Substitutions in a minibinder directed at a Mesorhizobium cupin

The target is a cupin from an unclassified Mesorhizobium, and the sequence used may be a single domain of the protein. Its site combines strands and loops near both ends of the chain, presenting aromatic rings, prolines, exposed backbone and several charged side chains.

Target sequence: MWGDRAKGPAGTLLKVPGNWRAPVHAHTADYRAVVIKGLWAHWQMDGGEATKVELPPGSYWTQKANEMHDDACLSETECVILLINDTPYETYFQK

Starting minibinder, 86 residues: QDLEIVRAEVDERNERVFLEFSNGKIVDVRADFVREGNEYFFLAYAYNLYDDDDDDLYYEIMARYRVDDNGEVTDIQAFIGEPFRR

Structure prediction before any mutation:
Amino acid sequence: MWGDRAKGPAGTLLKVPGNWRAPVHAHTADYRAVVIKGLWAHWQMDGGEATKVELPPGSYWTQKANEMHDDACLSETECVILLINDTPYETYFQK
Amino acid sequence: QDLEIVRAEVDERNERVFLEFSNGKIVDVRADFVREGNEYFFLAYAYNLYDDDDDDLYYEIMARYRVDDNGEVTDIQAFIGEPFRR
């Protein structure tokens, strides 16, 4: 992949185990992403389950900074996500 | 490089985690913890996970785990991100 996510624009591969749901979290910068492999899911906390979107390979989405959201790898096999950020960011849990 | 956590000890009270990896590396680092339902998670940042790492490379580690009736960490499954520099 390219860049360094802590210093500027970057493209990072995230390899996530199958049948895995992240806890509710946010990032300190906007990102956009593409599903490379597996069946992903992404949704906003302030919109509830109605905002949940299942994302097969080739899917694309955007996420605004500091908005709490959740993600999951729904497939039994590993998911691979290309995450693209324009400015450095960190991840933090909902308190 | 497919690193896996082979042993973990969590200290939620002091916000620390001790991790042993499949390559023999051991880290003792600060972690944030959350619980969602009956699942436990930590988020930690650790340096020098691989033998050839530069001193300023560090990794974001997010893990899901369970705790058995004896209080021991079981069923740990982790995501280790690509390295970056701070």

Every structure and every change in binding described here comes from computational prediction, not measurement. Each design is built on and compared with the working design, meaning the best so far. Target residues are always identified as such, and all others belong to the binder.

Design 1 makes the substitutions E60→I and R64→L. E60 forms a salt bridge with target R5 and a hydrogen bond to target T91, while R64 bonds to the backbone of target N19 and lies against target W20. Predicted affinity falls sharply, and no reliable binding mode emerges. Aliphatic side chains cannot make these polar bonds, which may explain the loss.

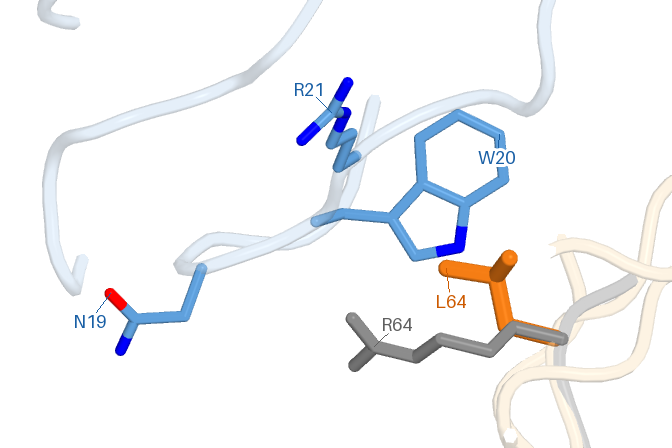
R64→L near target N19, W20 and R21, overlaid on the earlier pose, with the old side chain gray, the new one orange and target residues blue. Each close-up shows one of several predicted models, with close polar atoms joined by dashes; the discussion ignores those that don't recur across predictions.

Design 2 combines E36→W, R85→M and R86→Y. E36 touches target P23 and bonds to the backbone of target V24, R85 has a backbone hydrogen bond with target D4, and R86 pairs with target E90. The design is predicted to bind worse. Its placement is uncertain, so lost polar contacts are only a possible cause.

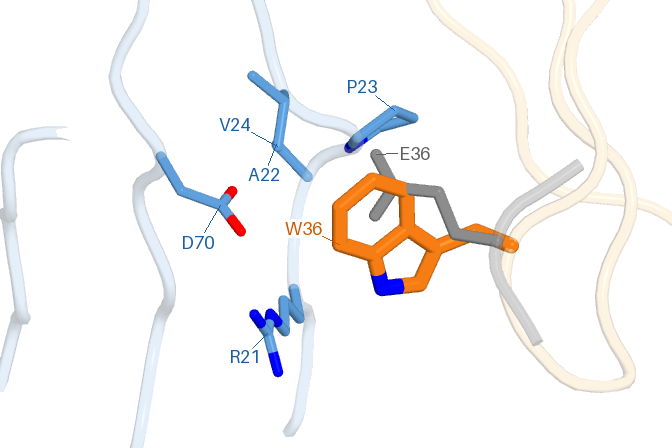
E36→W beside target P23, V24 and D70.

Design 3 carries D32→L, Y45→F, F79→Y and E82→N. D32 rests on target F93, Y45 grazes target R5, E90 and T91, F79 meets target V16, and E82 lies along target M1, T12 and L13. It is predicted to bind far worse. No dependable complex is modelled, and the four effects cannot be separated.

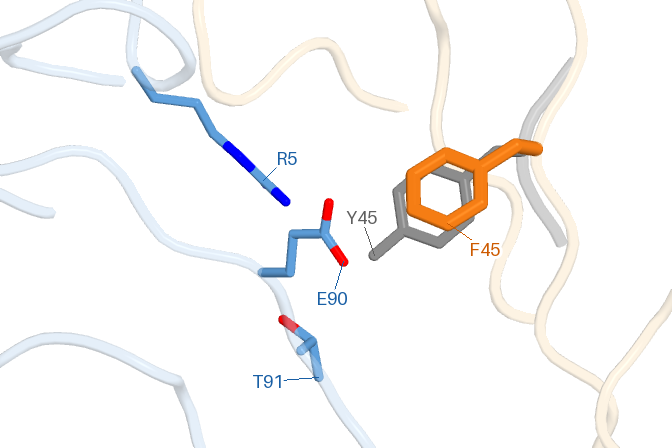
Y45→F near target R5, E90 and T91, overlaid on the earlier pose.

Design 4 introduces F41→Y, M62→W, R64→I and Q77→W. Between them, the original residues cover target P17, N19, W20, A22, P23 and F93. Predicted affinity falls steeply, and the binder has no well-defined position. Two added tryptophans might crowd target W20, although neither is tested alone.

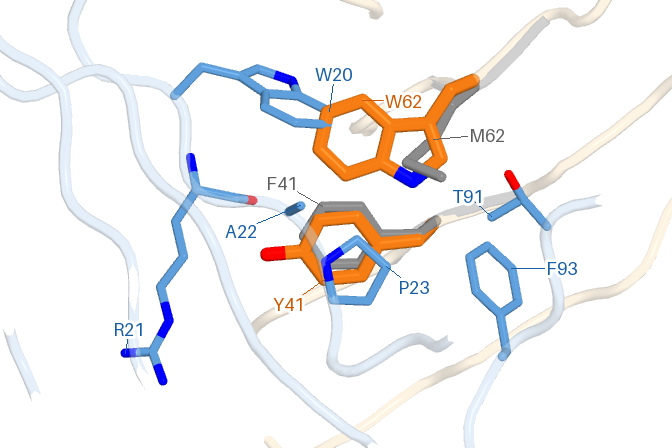
M62→W and F41→Y near target W20, P23 and F93, overlaid on the earlier pose.

Design 5 makes F42→N and A78→S, at strand positions that only brush target F93 and P17, respectively. It is predicted to bind far worse and cannot be placed reliably. The contacts do not explain this, but polar replacements might weaken the binder's own core.

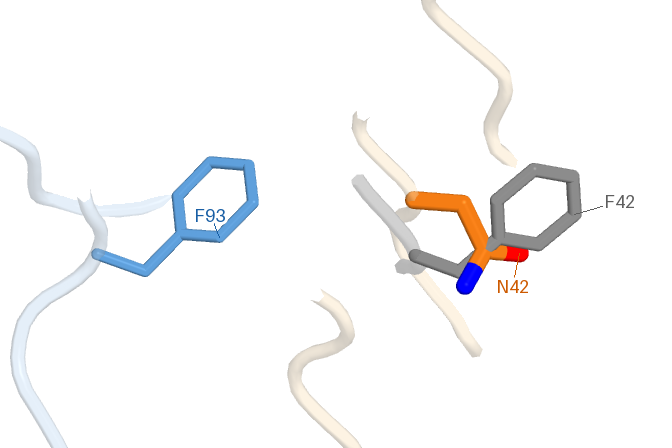
F42→N near target F93.

Design 6 combines F41→W, L43→A and E72→N. F41 sits against target A22 and P23, L43 against target T91 and F93, and E72 has no lasting contact. Predicted affinity falls, leaving the binding mode unclear. Alanine may leave a gap over target F93, or tryptophan may fit poorly nearby.

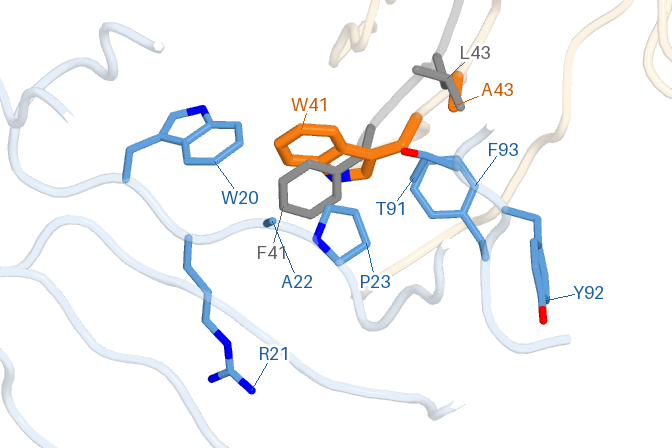
F41→W and L43→A near target A22, P23, T91 and F93.

Design 7 carries M62→V and F84→W. M62 reaches target W20, P23 and F93, and the loop residue F84 touches target R5 and A6. The design is predicted to bind worse. Its geometry is uncertain, but valine may be too short to span the two target rings.

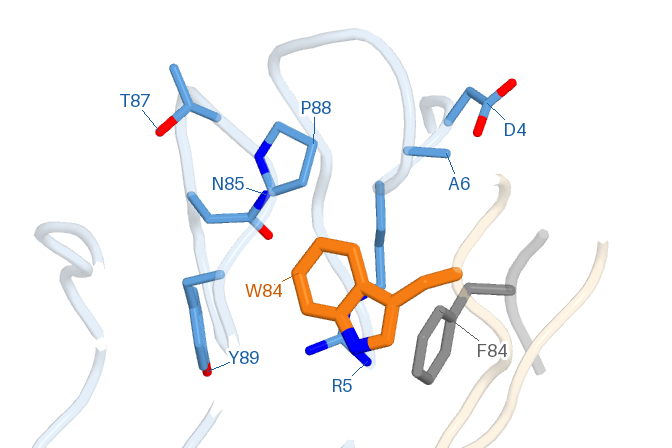
F84→W near target D4, R5, A6 and Y89.

Design 8 introduces R64→L, F79→Q, R85→K and R86→N. The original residues engage target N19 and W20, target V16, target D4 and target E90, respectively. Predicted affinity falls greatly, with no trustworthy placement. Giving up aromatic packing and arginine's polar bonds together is a plausible cause. The starting sequence remains the working design.

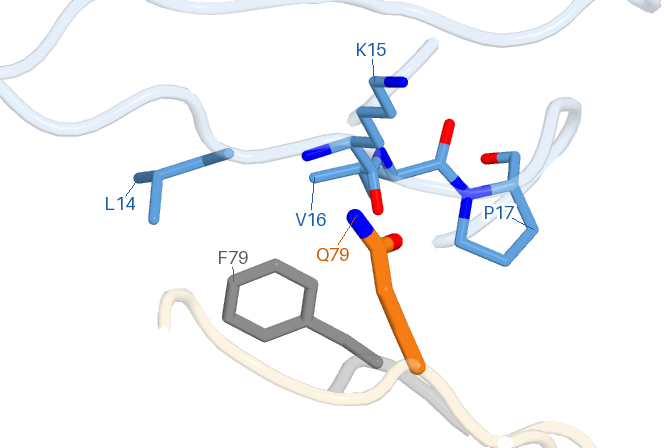
F79→Q near target L14, K15, V16 and P17, overlaid on the earlier pose.

Design 9 makes D2→W, G81→A and F84→L. Neither D2, in a loop, nor G81, in a strand, contacts the target consistently, whereas F84 touches target R5 and A6. It is predicted to bind better and becomes the working design. The binder shifts: W2 covers target L13, L14 and K15, A81 meets target L14, and E82 and L84 form backbone-to-backbone hydrogen bonds with target L13 and G11. E4 also pairs with target K15, and Y45 bonds to the backbone of target T91. Closer pairing along the target strand probably helps, though no single substitution can be credited.

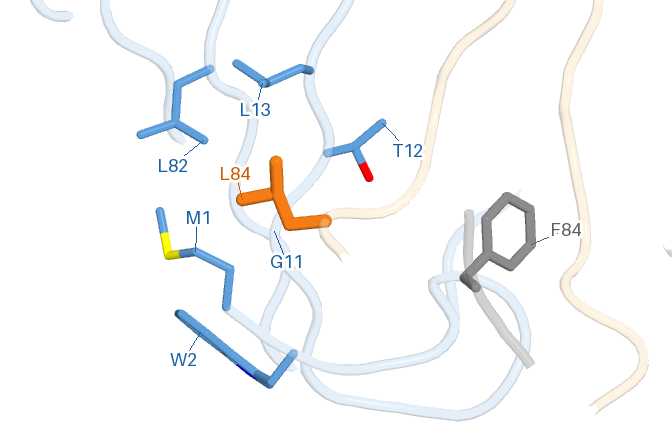
F84→L near target G11, T12 and L13, with the earlier binder overlaid on the new pose.

Design 10 combines E36→M and Y58→R. E36 contacts target P23 and V24 but lies near the like-charged target D70. Y58 touches target A6 and hydrogen bonds to target E90. Predicted affinity rises, and both substitutions are kept. M36 lies across target R21, A22 and P23, and R58 forms a salt bridge with target E90, although E4 loses its own. Better charge matching at either position may account for the gain.

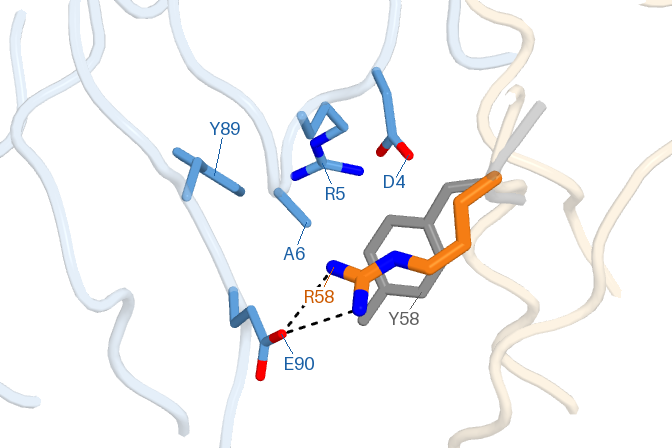
Y58→R near target R5, A6 and E90.

Design 11 carries M36→E and R64→M. M36 covers target R21 through P23, and R64 engages target N19 and W20. Predicted affinity is essentially unchanged, and the working design stands. E36 regains its backbone bond and its proximity to target D70, while M64 scarcely reaches target W20. New contacts elsewhere, including M62 with target P23, may offset the losses.

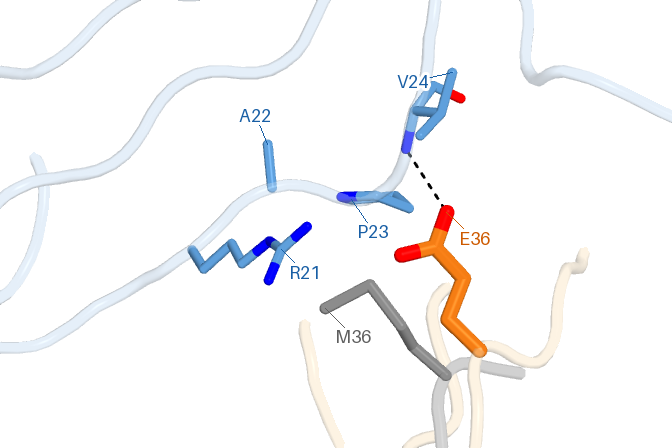
M36→E beside target R21, A22, P23 and V24.

Design 12 introduces A81→W and R86→V. In the working design, A81 only skims target R5 and T12 through L14, and R86 rests on target M1. The design is predicted to bind worse. W81 contacts target R5, T12, L14, L83 and Y89, but V86 makes little contact and L84 loses its backbone bond to target G11. The large ring may gain packing at the expense of the neighbouring loop.

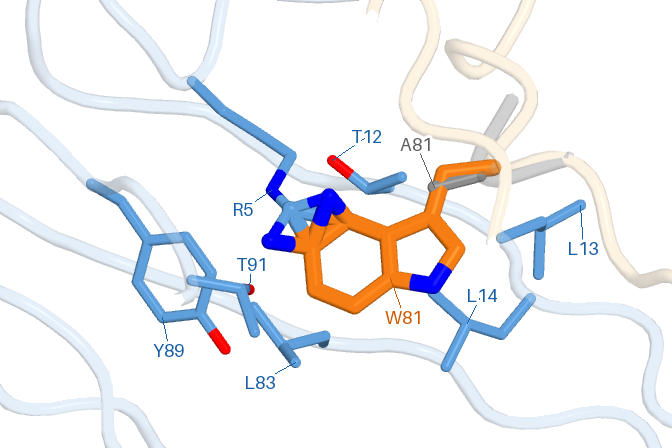
A81→W among target R5, T12, L14, L83 and Y89.

Design 13 makes W2→D and R64→M. W2 covers target L13 through K15, and R64 contacts target N19 and W20. Predicted affinity falls. D2 forms a salt bridge with target K15, while M64 lacks the backbone bond and hardly meets target W20. The new ion pair apparently does not repay the combined losses.

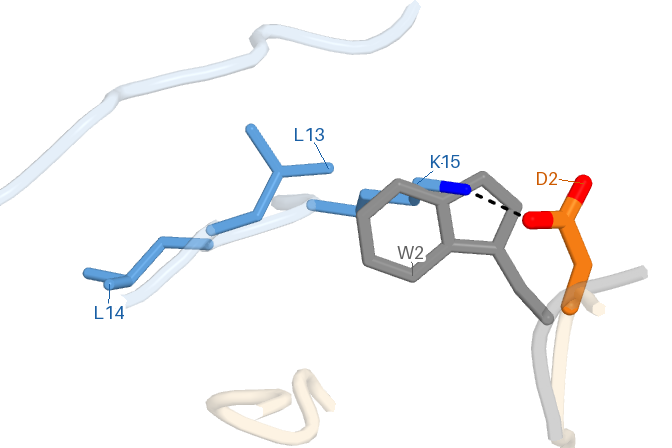
W2→D beside target L13, L14 and K15.

Design 14 combines W2→D, D75→R and A81→V. W2 lies along target L13 through K15, D75 has no persistent contact, and A81 only lightly touches the target around R5 and L14. It is predicted to bind better, and all three substitutions carry forward. V81 settles against target R5 and L14, D2 just reaches target K15, and R75 finds no steady partner. Y45 and Q77 gain packing on target E90 and W20, although R58 and E60 lose their salt bridges. Valine suits strands and may fill this space without tryptophan's bulk, but its effect is not isolated.

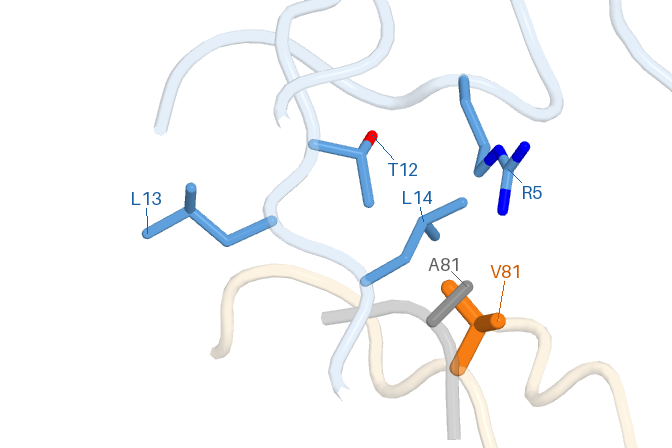
A81→V near target R5, T12, L13 and L14.

Design 15 carries M36→E, F41→Y, I76→F and L84→W. M36 spans target R21 through P23, F41 touches target W20 and P23, I76 has no steady partner, and L84 now grazes the target's N terminus. Predicted affinity rises, making this the working design. Y41 hydrogen bonds to the backbone of target R21 and contacts target A22, P23 and F93. E36 again bonds to target V24, W84 covers target M1 and W2, and F76 stays off the interface. Elsewhere, D2 pairs with target K15 and Q77 bonds to the backbone of target G18. The added polar bonds and loop packing plausibly share the gain.

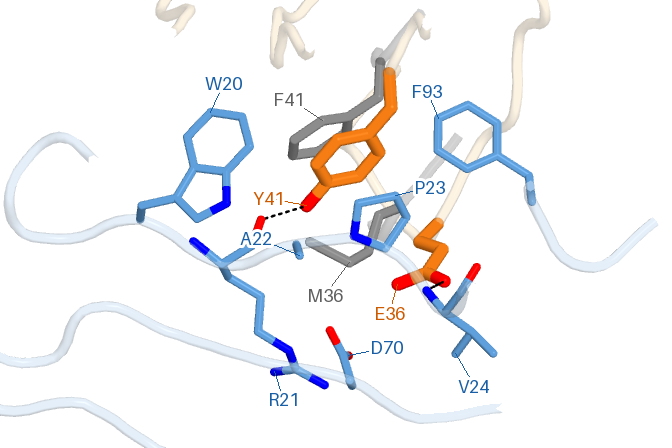
F41→Y and M36→E near target R21, P23, V24, D70 and F93.

Design 16 introduces Y41→M and L43→M. Y41 engages target R21, A22, P23 and F93, and L43 sits on target T91 and F93. It is predicted to bind worse. M43 keeps leucine's partners, but M41 retains only target P23, which suggests that losing the tyrosine ring and hydroxyl is the larger cost.

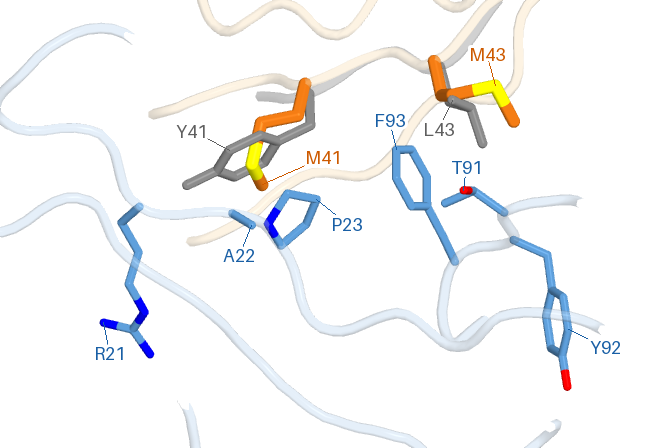
Y41→M and L43→M near target R21, P23, T91 and F93.

Design 15 is the best overall and is predicted to bind far better than the start, with a confidently modelled interface. Its net substitutions are F41→Y, Y58→R, D75→R, I76→F, G81→V and F84→W.

Final sequence: QDLEIVRAEVDERNERVFLEFSNGKIVDVRADFVREGNEYYFLAYAYNLYDDDDDDLRYEIMARYRVDDNGEVTRFQAFIVEPWRR

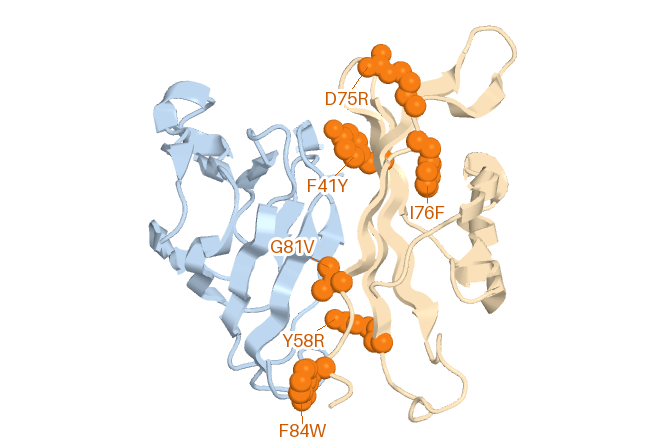
The final complex, with the target pale blue, the binder pale orange and side chains that differ from the start as orange spheres.

The predictions favor a hydrophobic sheet face over target V16, P17, W20, P23 and F93, supplied by V34, Y41, L43, M62 and F79. Around it, they favor polar groups that reach the target's backbone: E36, Y41, Y45, R58, R64 and Q77, although methionine also serves at position 36. E60 bonds to target T91, and D2 and D56 pair with target K15 and K7. A small aliphatic residue at 81 suits target L14, and tryptophan at 84 covers the target's N terminus in the final pose. Because substitutions were made in groups, these preferences are inferences and depend on context: W2→D, F41→Y and F84→W each appear in both gains and losses. The predictions disfavor designs that strip polar groups from 60 and 64 together, shorten 43 or 62, make 42 and 78 polar, or place tryptophan at the strand positions 36, 41, 62, 77 or 81.